Researcher: The target is the coenzyme Q-binding protein COQ10 START domain-containing protein from Rhodopila globiformis.

Target sequence: MAQSAESFTGRDDMATYHAQVDLPYPPQQIFALVADIESYPQFLHHLASARIRRRKDNTLWVEQVVRLGFLRLKFSTRALLEPPTRLRVVCHDSLFGMFDQAWHFTPIASGGTRLGCHATYEVRSGLLRLGLGAALPEMLATTVKGFETRAGQLYGPAR

Starting minibinder: MTNEEKLEYLKGKLKRNQKFYKWLVKVYKYKKKNGLMTKEDIEAGLDFMKRVKKNEKRLKRLIKEQIKKVKAQ

Co-folded model of the target and the binder:
Amino acid sequence: MAQSAESFTGRDDMATYHAQVDLPYPPQQIFALVADIESYPQFLHHLASARIRRRKDNTLWVEQVVRLGFLRLKFSTRALLEPPTRLRVVCHDSLFGMFDQAWHFTPIASGGTRLGCHATYEVRSGLLRLGLGAALPEMLATTVKGFETRAGQLYGPAR
Amino acid sequence: MTNEEKLEYLKGKLKRNQKFYKWLVKVYKYKKKNGLMTKEDIEAGLDFMKRVKKNEKRLKRLIKEQIKKVKAQ
């Protein structure tokens, strides 16, 4: 079952988010699911599209379009892959003063994986981007739950 | 953060939330009038505007509670 939290810092729009969920599939499988970024729109409804524009070594340059109600927000990220244990996402566009998200894939005694998400972000500028800051915690929680559901679809029932 | 500083912070968040809601409704009406939204966009937009309004109510409650803390100190 997914657990999530948002920490209120009291600084401008700086925020932290963390969540974890235990999944009954090995870390290599969960990493593969999370790293398959172009598949995200198939099961994460807040994403209208996700496209890898460039690959080099363990880095993916990703362009995503996020649905915010009836709005569409385009942003570019860089995903740093450390298979099978960690995947880090940073943002390089003007939507954020900073965005730094890490996925952790920790083996657990059952043979499964503890999928952890930690994010620190500052949403900046403009009325349009104000709405994104308010919506991000729910989007992140929905993403964690989406991975849980998708893992069951791809790998379940657990062995 | 002092109680007074937290109250001013919450008031600022409320004002920004209210401004965002007004803008969101304006853009929604424009896009709907001009056929720029699918049926799914319309439904998601109504839900999103409802949630932004719900957050306004939440902020108003937090401000009322924070006013009590300022008065009690």

Modeller: Every structure and binding effect here is predicted rather than measured.

Researcher: Binder edits p.Arg16Ile, p.Phe20Thr and p.Phe48Leu: good idea or bad idea?

Modeller: Bad idea; predicted binding drops sharply. Originally, Arg16 and Phe20 in helix 1 meet target Leu130, while Phe48 in helix 2 covers target Leu68 and Gly69. Losing both rings may strip hydrophobic contact, though the variant cannot be placed reliably.

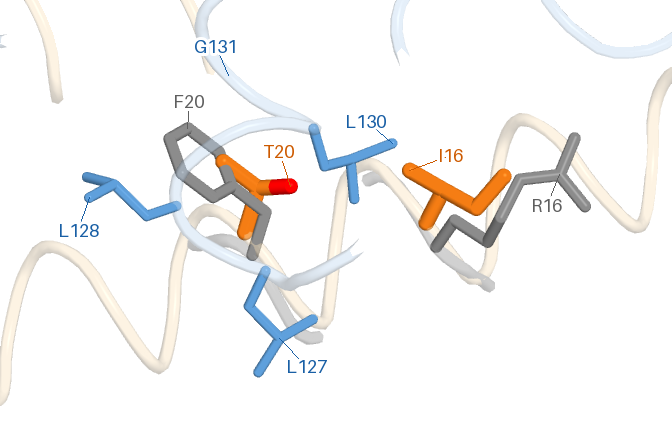
Edits p.Phe20Thr and p.Arg16Ile overlaid on the earlier pose near target Leu127 and Leu130, with old side chains gray, new ones orange and target residues blue. Here and below, any dashes link polar atoms that lie close in one sampled model; the text goes by what most predictions agree on, which may be fewer bonds.

Researcher: Is p.Arg16Leu with p.Trp23Phe worth pursuing?

Modeller: No, it is predicted to bind worse. Trp23 in helix 1 spans target Leu71, Leu127 and Leu128. A smaller ring may not bridge those leucines, but the new pose is uncertain.

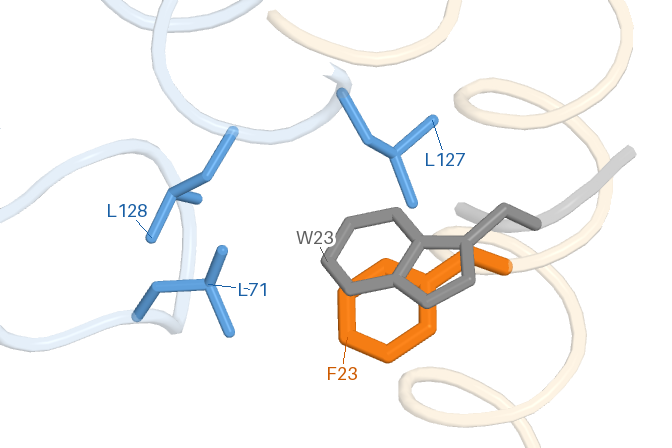
Edit p.Trp23Phe near target Leu71, Leu127 and Leu128.

Researcher: Do p.Tyr28Val and p.Ala44His damage the interface?

Modeller: Yes, modelled binding suffers badly. Binder Tyr28 rests against target Phe70, and binder Ala44 against Gly69 in the same target loop. Valine may fall short and histidine may crowd the loop; no dependable pose settles it.

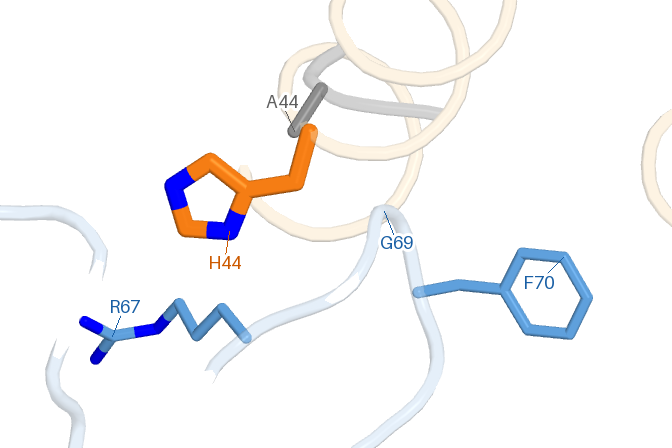
Edit p.Ala44His near target Gly69 and Phe70.

Researcher: Could p.Tyr9Met, p.Met37Asn and p.Asp41Glu boost affinity?

Modeller: No, predicted affinity falls steeply. The original residues respectively touch target Phe8, touch target Phe70 and form a salt bridge with target Arg72. Polar asparagine may suit Phe70 poorly, but the new contacts are unresolved.

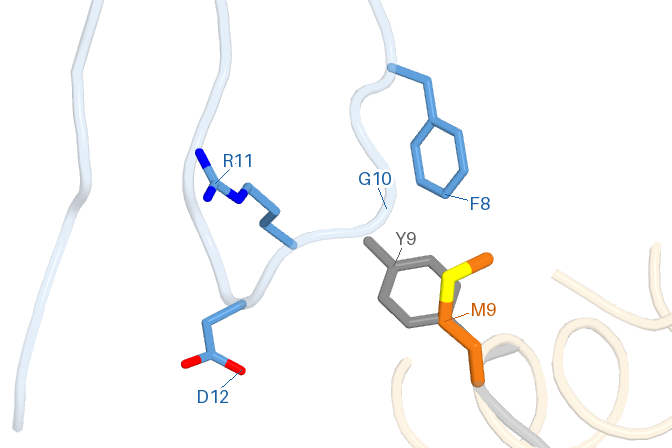
Edit p.Tyr9Met overlaid on the earlier pose near target Phe8.

Researcher: Where does the variant with p.Met1Ile, p.Lys13Glu and p.Phe20Trp stand?

Modeller: Behind the incumbent, still the starting design, in predicted binding. Binder Met1 contacts target Gly10, and binder Lys13 grazes target Phe8. The charge reversal could hurt, as could a larger ring against target Gly131, though the variant's placement is unclear.

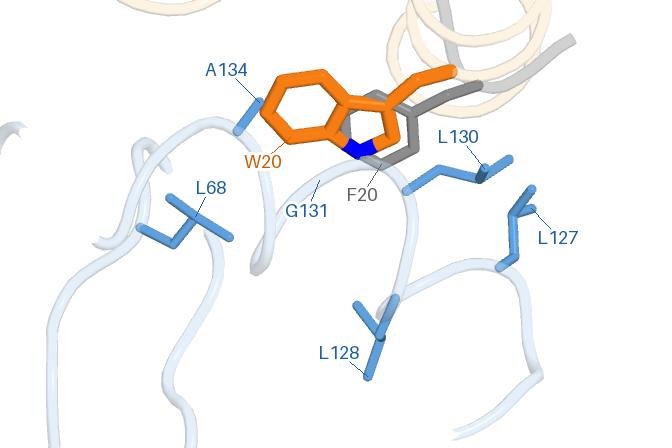
Edit p.Phe20Trp near target Leu127, Leu130 and Gly131.

Researcher: Are p.Met1Gln and p.Ala44Ile a good idea?

Modeller: No, computed binding drops. Branched isoleucine may fit poorly where alanine meets target Gly69. Without a trustworthy pose, the terminal edit beside target Gly10 remains a suspect too.

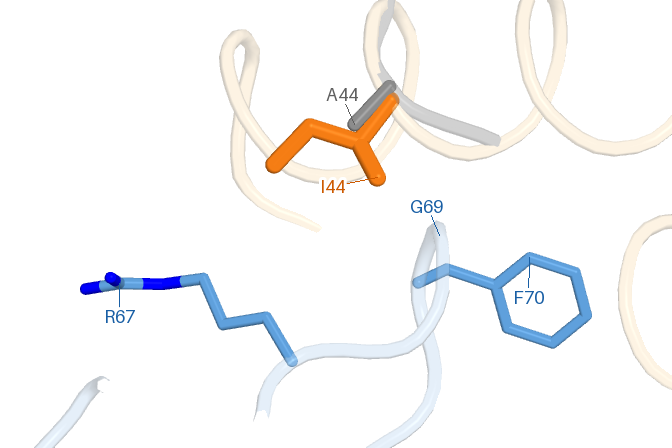
Edit p.Ala44Ile overlaid on the earlier pose near target Gly69 and Phe70.

Researcher: Is p.Gly45Arg with p.Phe48Tyr worth pursuing?

Modeller: Not for predicted binding, which is about unchanged, so the incumbent stays. In a different pose, binder Arg45 lies against target Phe70, which glycine only brushed. Binder Tyr48 keeps target Gly69 but loses Leu68, perhaps offsetting that gain.

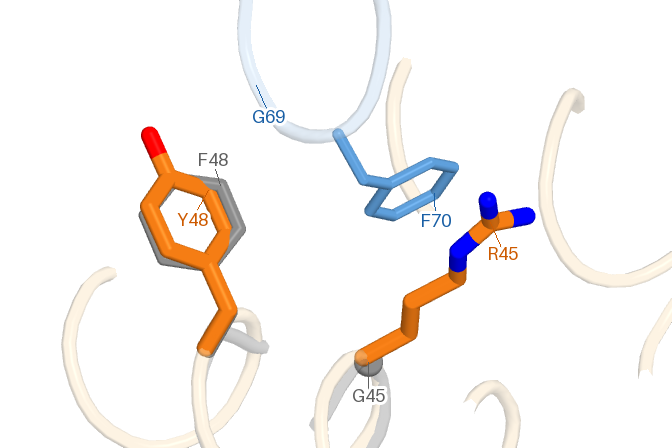
Edits p.Phe48Tyr and p.Gly45Arg near target Gly69 and Phe70, with the old binder overlaid on the new pose.

Researcher: Do p.Tyr9Phe, p.Lys31Arg and p.Phe48Tyr damage the interface?

Modeller: No, predicted binding benefits, and this becomes the incumbent. Binder Arg31 reaches target Leu71 as well as Phe70, Tyr48 retains target Leu68 and Gly69, and Phe9 leaves target Phe8 to graze Glu6.

As the pose shifts, binder Lys13 pairs with target Glu138, and binder Arg16 moves from target Leu130 to Phe8 and Pro137. Binder Asp41 loses its salt bridge and Ala44 its packing. The rearrangement may explain the gain, but no single edit can be credited.

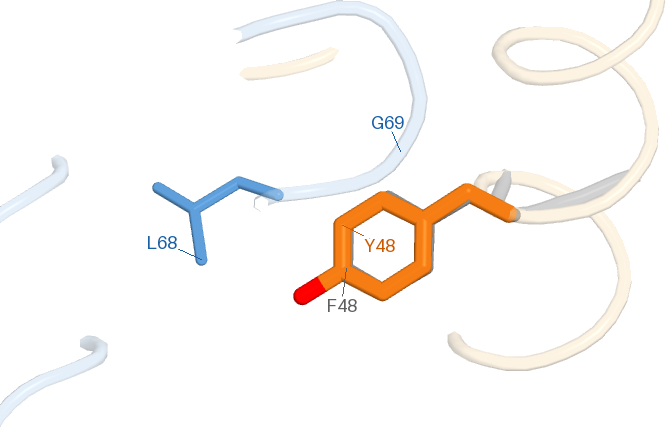
Edit p.Phe48Tyr near target Leu68 and Gly69, with the old binder overlaid on the new pose.

Researcher: Could p.Phe20Leu and p.Ala44Ser boost affinity?

Modeller: Yes, predicted affinity rises, and both carry forward. Binder position 20 trades target Leu68 for Gly131 while keeping Ala135; Ser44 only skims target Gly69. Binder Trp23 gains target Leu68, Phe9 gains target Ser7, and Leu46 gains target Phe70 as binder Arg31 loses it. Leucine may fit the target helix's small residues while leaving room for the tryptophan.

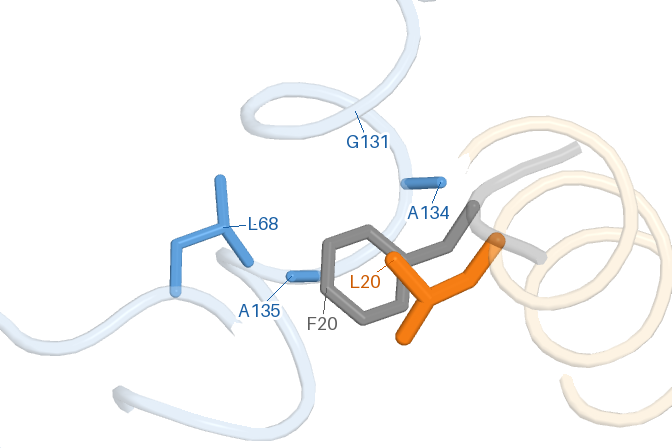
Edit p.Phe20Leu near target Leu68, Gly131 and Ala135.

Researcher: Where do p.Lys13Gln, p.Glu40Asp and p.Met49Leu leave binding?

Modeller: Far behind the incumbent, by prediction. Binder Lys13 bridges target Glu6 and Glu138, Glu40 pairs with target Arg72, and Met49 contacts target Phe70. None of the replacements holds a lasting contact, plausibly because glutamine lacks the charge and the others lack the reach.

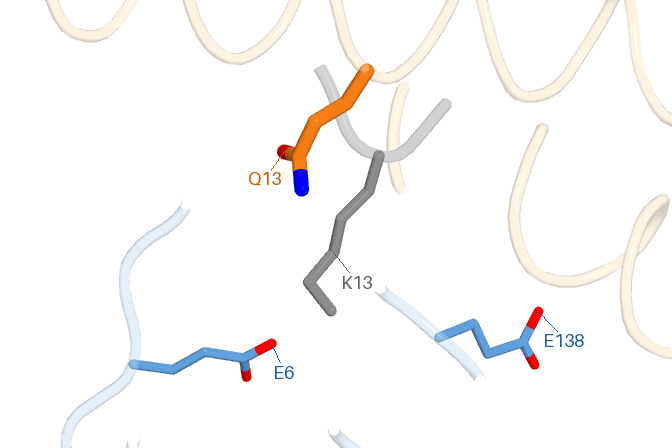
Edit p.Lys13Gln near target Glu6 and Glu138.

Researcher: And p.Lys13Leu with p.Glu40Gln: good idea or bad?

Modeller: Bad; modelled binding drops sharply. Both positions lose their charges and salt bridges, with binder Leu13 merely brushing target Phe8 and Pro137. Binder Arg58 picks up target Glu138, apparently without compensating.

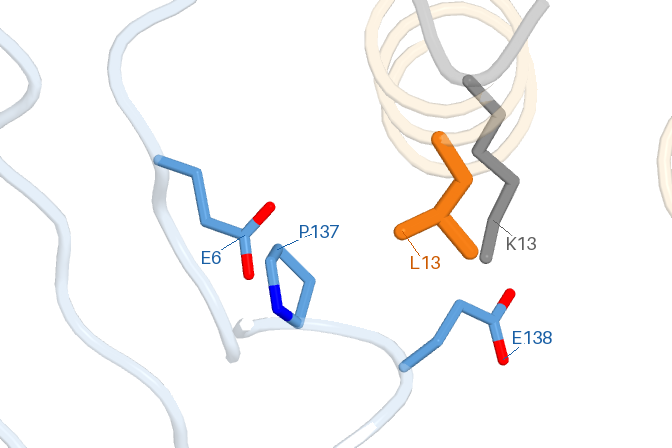
Edit p.Lys13Leu near target Glu6, Pro137 and Glu138.

Researcher: Is p.Tyr28Asp with p.Gly45Glu worth pursuing?

Modeller: No, it is expected to bind far worse. Binder Glu45 gains packing and a hydrogen bond to the backbone of target Phe70. However, binder positions 24 and 28 lose Phe70, while 27 and 31 lose target Leu71. Acidic side chains seem poorly suited to this hydrophobic patch.

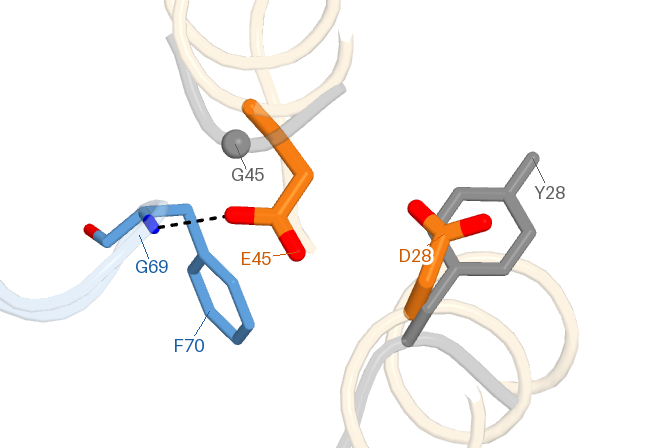
Edits p.Gly45Glu and p.Tyr28Asp near target Gly69 and Phe70.

Researcher: Do p.Asp41Thr and p.Ile42Glu damage the interface?

Modeller: No, predicted binding improves, making this the incumbent. Both helix 2 positions only graze the target's Phe70 loop, before and after, so their contacts explain little. Binder Ser44 gains a hydrogen bond to target Arg72, which may help, although binder Trp23 loses target Leu128.

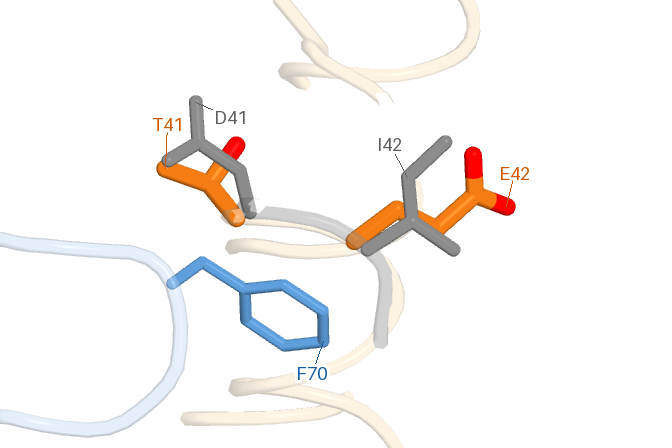
Edits p.Asp41Thr and p.Ile42Glu near target Phe70.

Researcher: Could p.Leu20Val and p.Tyr48Arg boost affinity?

Modeller: No, computed affinity falls greatly, and no reliable pose emerges. Valine may not reach target Gly131 and Ala135, while arginine puts a charge where a ring covered target Leu68 and Gly69.

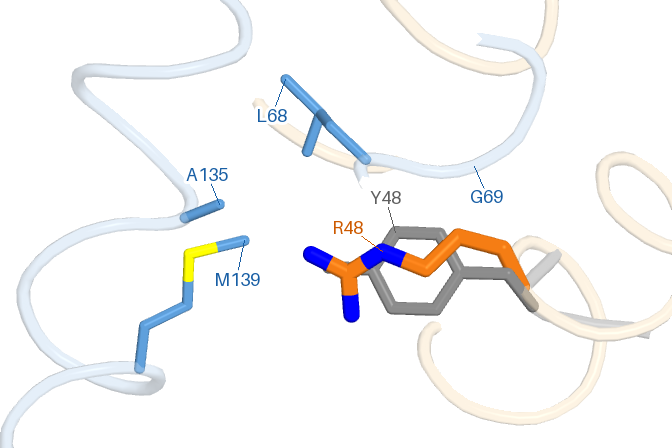
Edit p.Tyr48Arg overlaid on the earlier pose near target Leu68 and Gly69.

Researcher: Where does p.Leu20Ile with p.Met49Ser stand?

Modeller: Far behind the incumbent in predicted binding. Isoleucine branches nearer the backbone and may fit target Gly131 and Ala135 poorly; serine offers target Phe70 much less hydrophobic surface than methionine. The pose is too uncertain to separate these possibilities.

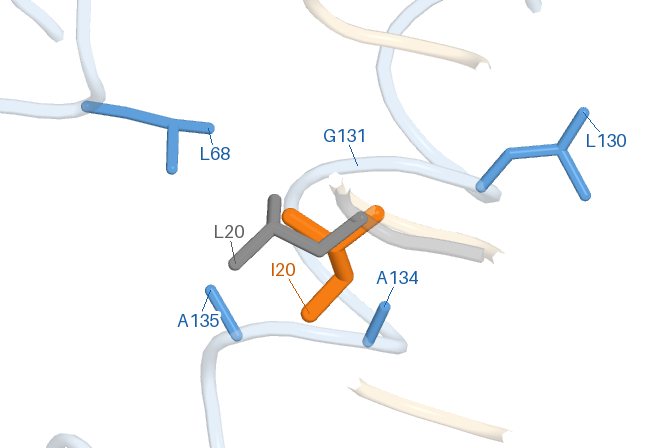
Edit p.Leu20Ile overlaid on the earlier pose near target Gly131 and Ala135.

Researcher: Are p.Leu20Phe, p.Thr41Glu and p.Tyr48Phe a good idea?

Modeller: No, expected binding drops heavily, with the new contacts unresolved. Restoring binder Phe20 may crowd target Gly131 and Ala135, but the added charge and lost hydroxyl near target Gly69 could also matter.

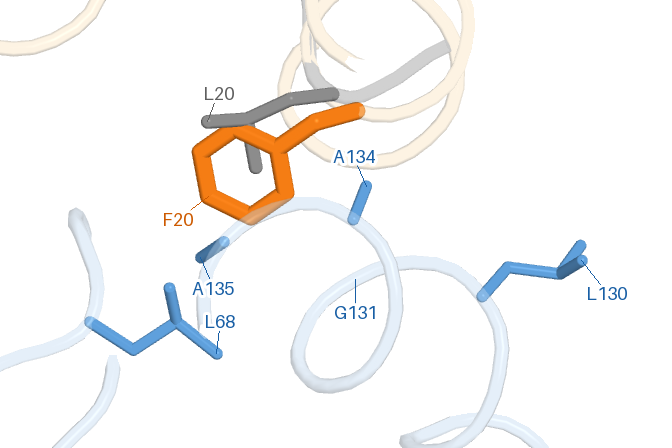
Edit p.Leu20Phe overlaid on the earlier pose near target Leu68, Gly131 and Ala135.

Researcher: Is the variant with p.Phe9Met, p.Leu20Phe and p.Tyr28Phe worth pursuing?

Modeller: No, it is predicted to bind far worse. Binder position 9 lets go of target Glu6 and Ser7, while Phe20 trades target Gly131 for Leu68 and Ala134. Binder Phe28 keeps target Phe70, but binder Met37 and Leu46 lose it, and Ser44 loses its hydrogen bond. These helix 1 edits may therefore unsettle helix 2 as well.

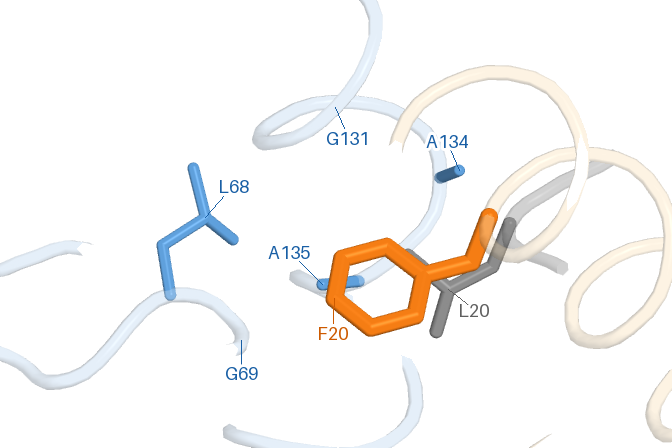
Edit p.Leu20Phe near target Leu68, Ala134 and Ala135.

Researcher: Which design is best overall?

Modeller: The incumbent, carrying p.Tyr9Phe, p.Phe20Leu, p.Lys31Arg, p.Asp41Thr, p.Ile42Glu, p.Ala44Ser and p.Phe48Tyr. It is predicted to bind far better than the start, with a confidently modelled interface.

Final sequence: MTNEEKLEFLKGKLKRNQKLYKWLVKVYKYRKKNGLMTKETEESGLDYMKRVKKNEKRLKRLIKEQIKKVKAQ

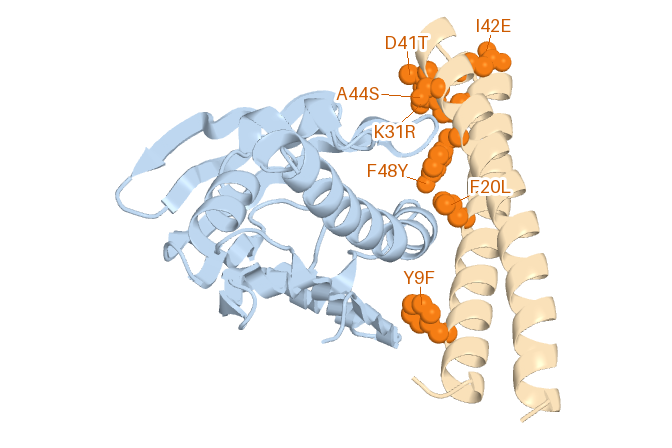
The final complex, with the target pale blue, the binder pale orange and side chains that differ from the start as orange spheres.

Researcher: What does this target want from a binder?

Modeller: The predictions favor hydrophobic cover over target Leu68 through Leu71. Binder Leu24, Val27, Tyr28, Met37, Leu46 and Met49 surround target Phe70, flanked by the binder's aromatic Tyr48 and long Arg31. Binder Trp23 links that patch to target Leu130 and Gly131 and hydrogen-bonds to the backbone of target Leu127, while leucine at binder position 20 suits target Gly131 and Ala135.

Around this core, they favor positive Lys13 between target Glu6 and Glu138, and negative Glu40 with polar Ser44 facing target Arg72. Binder Phe9 and Arg16 cover the target strand from Glu6 to Phe8.

They disfavor neutralizing those charges, shrinking binder Trp23, replacing Leu20 with a ring or a beta-branched residue, adding bulk at 44, and putting short polar residues at 28, 37 or 49. Since every variant combines edits, each preference remains an inference.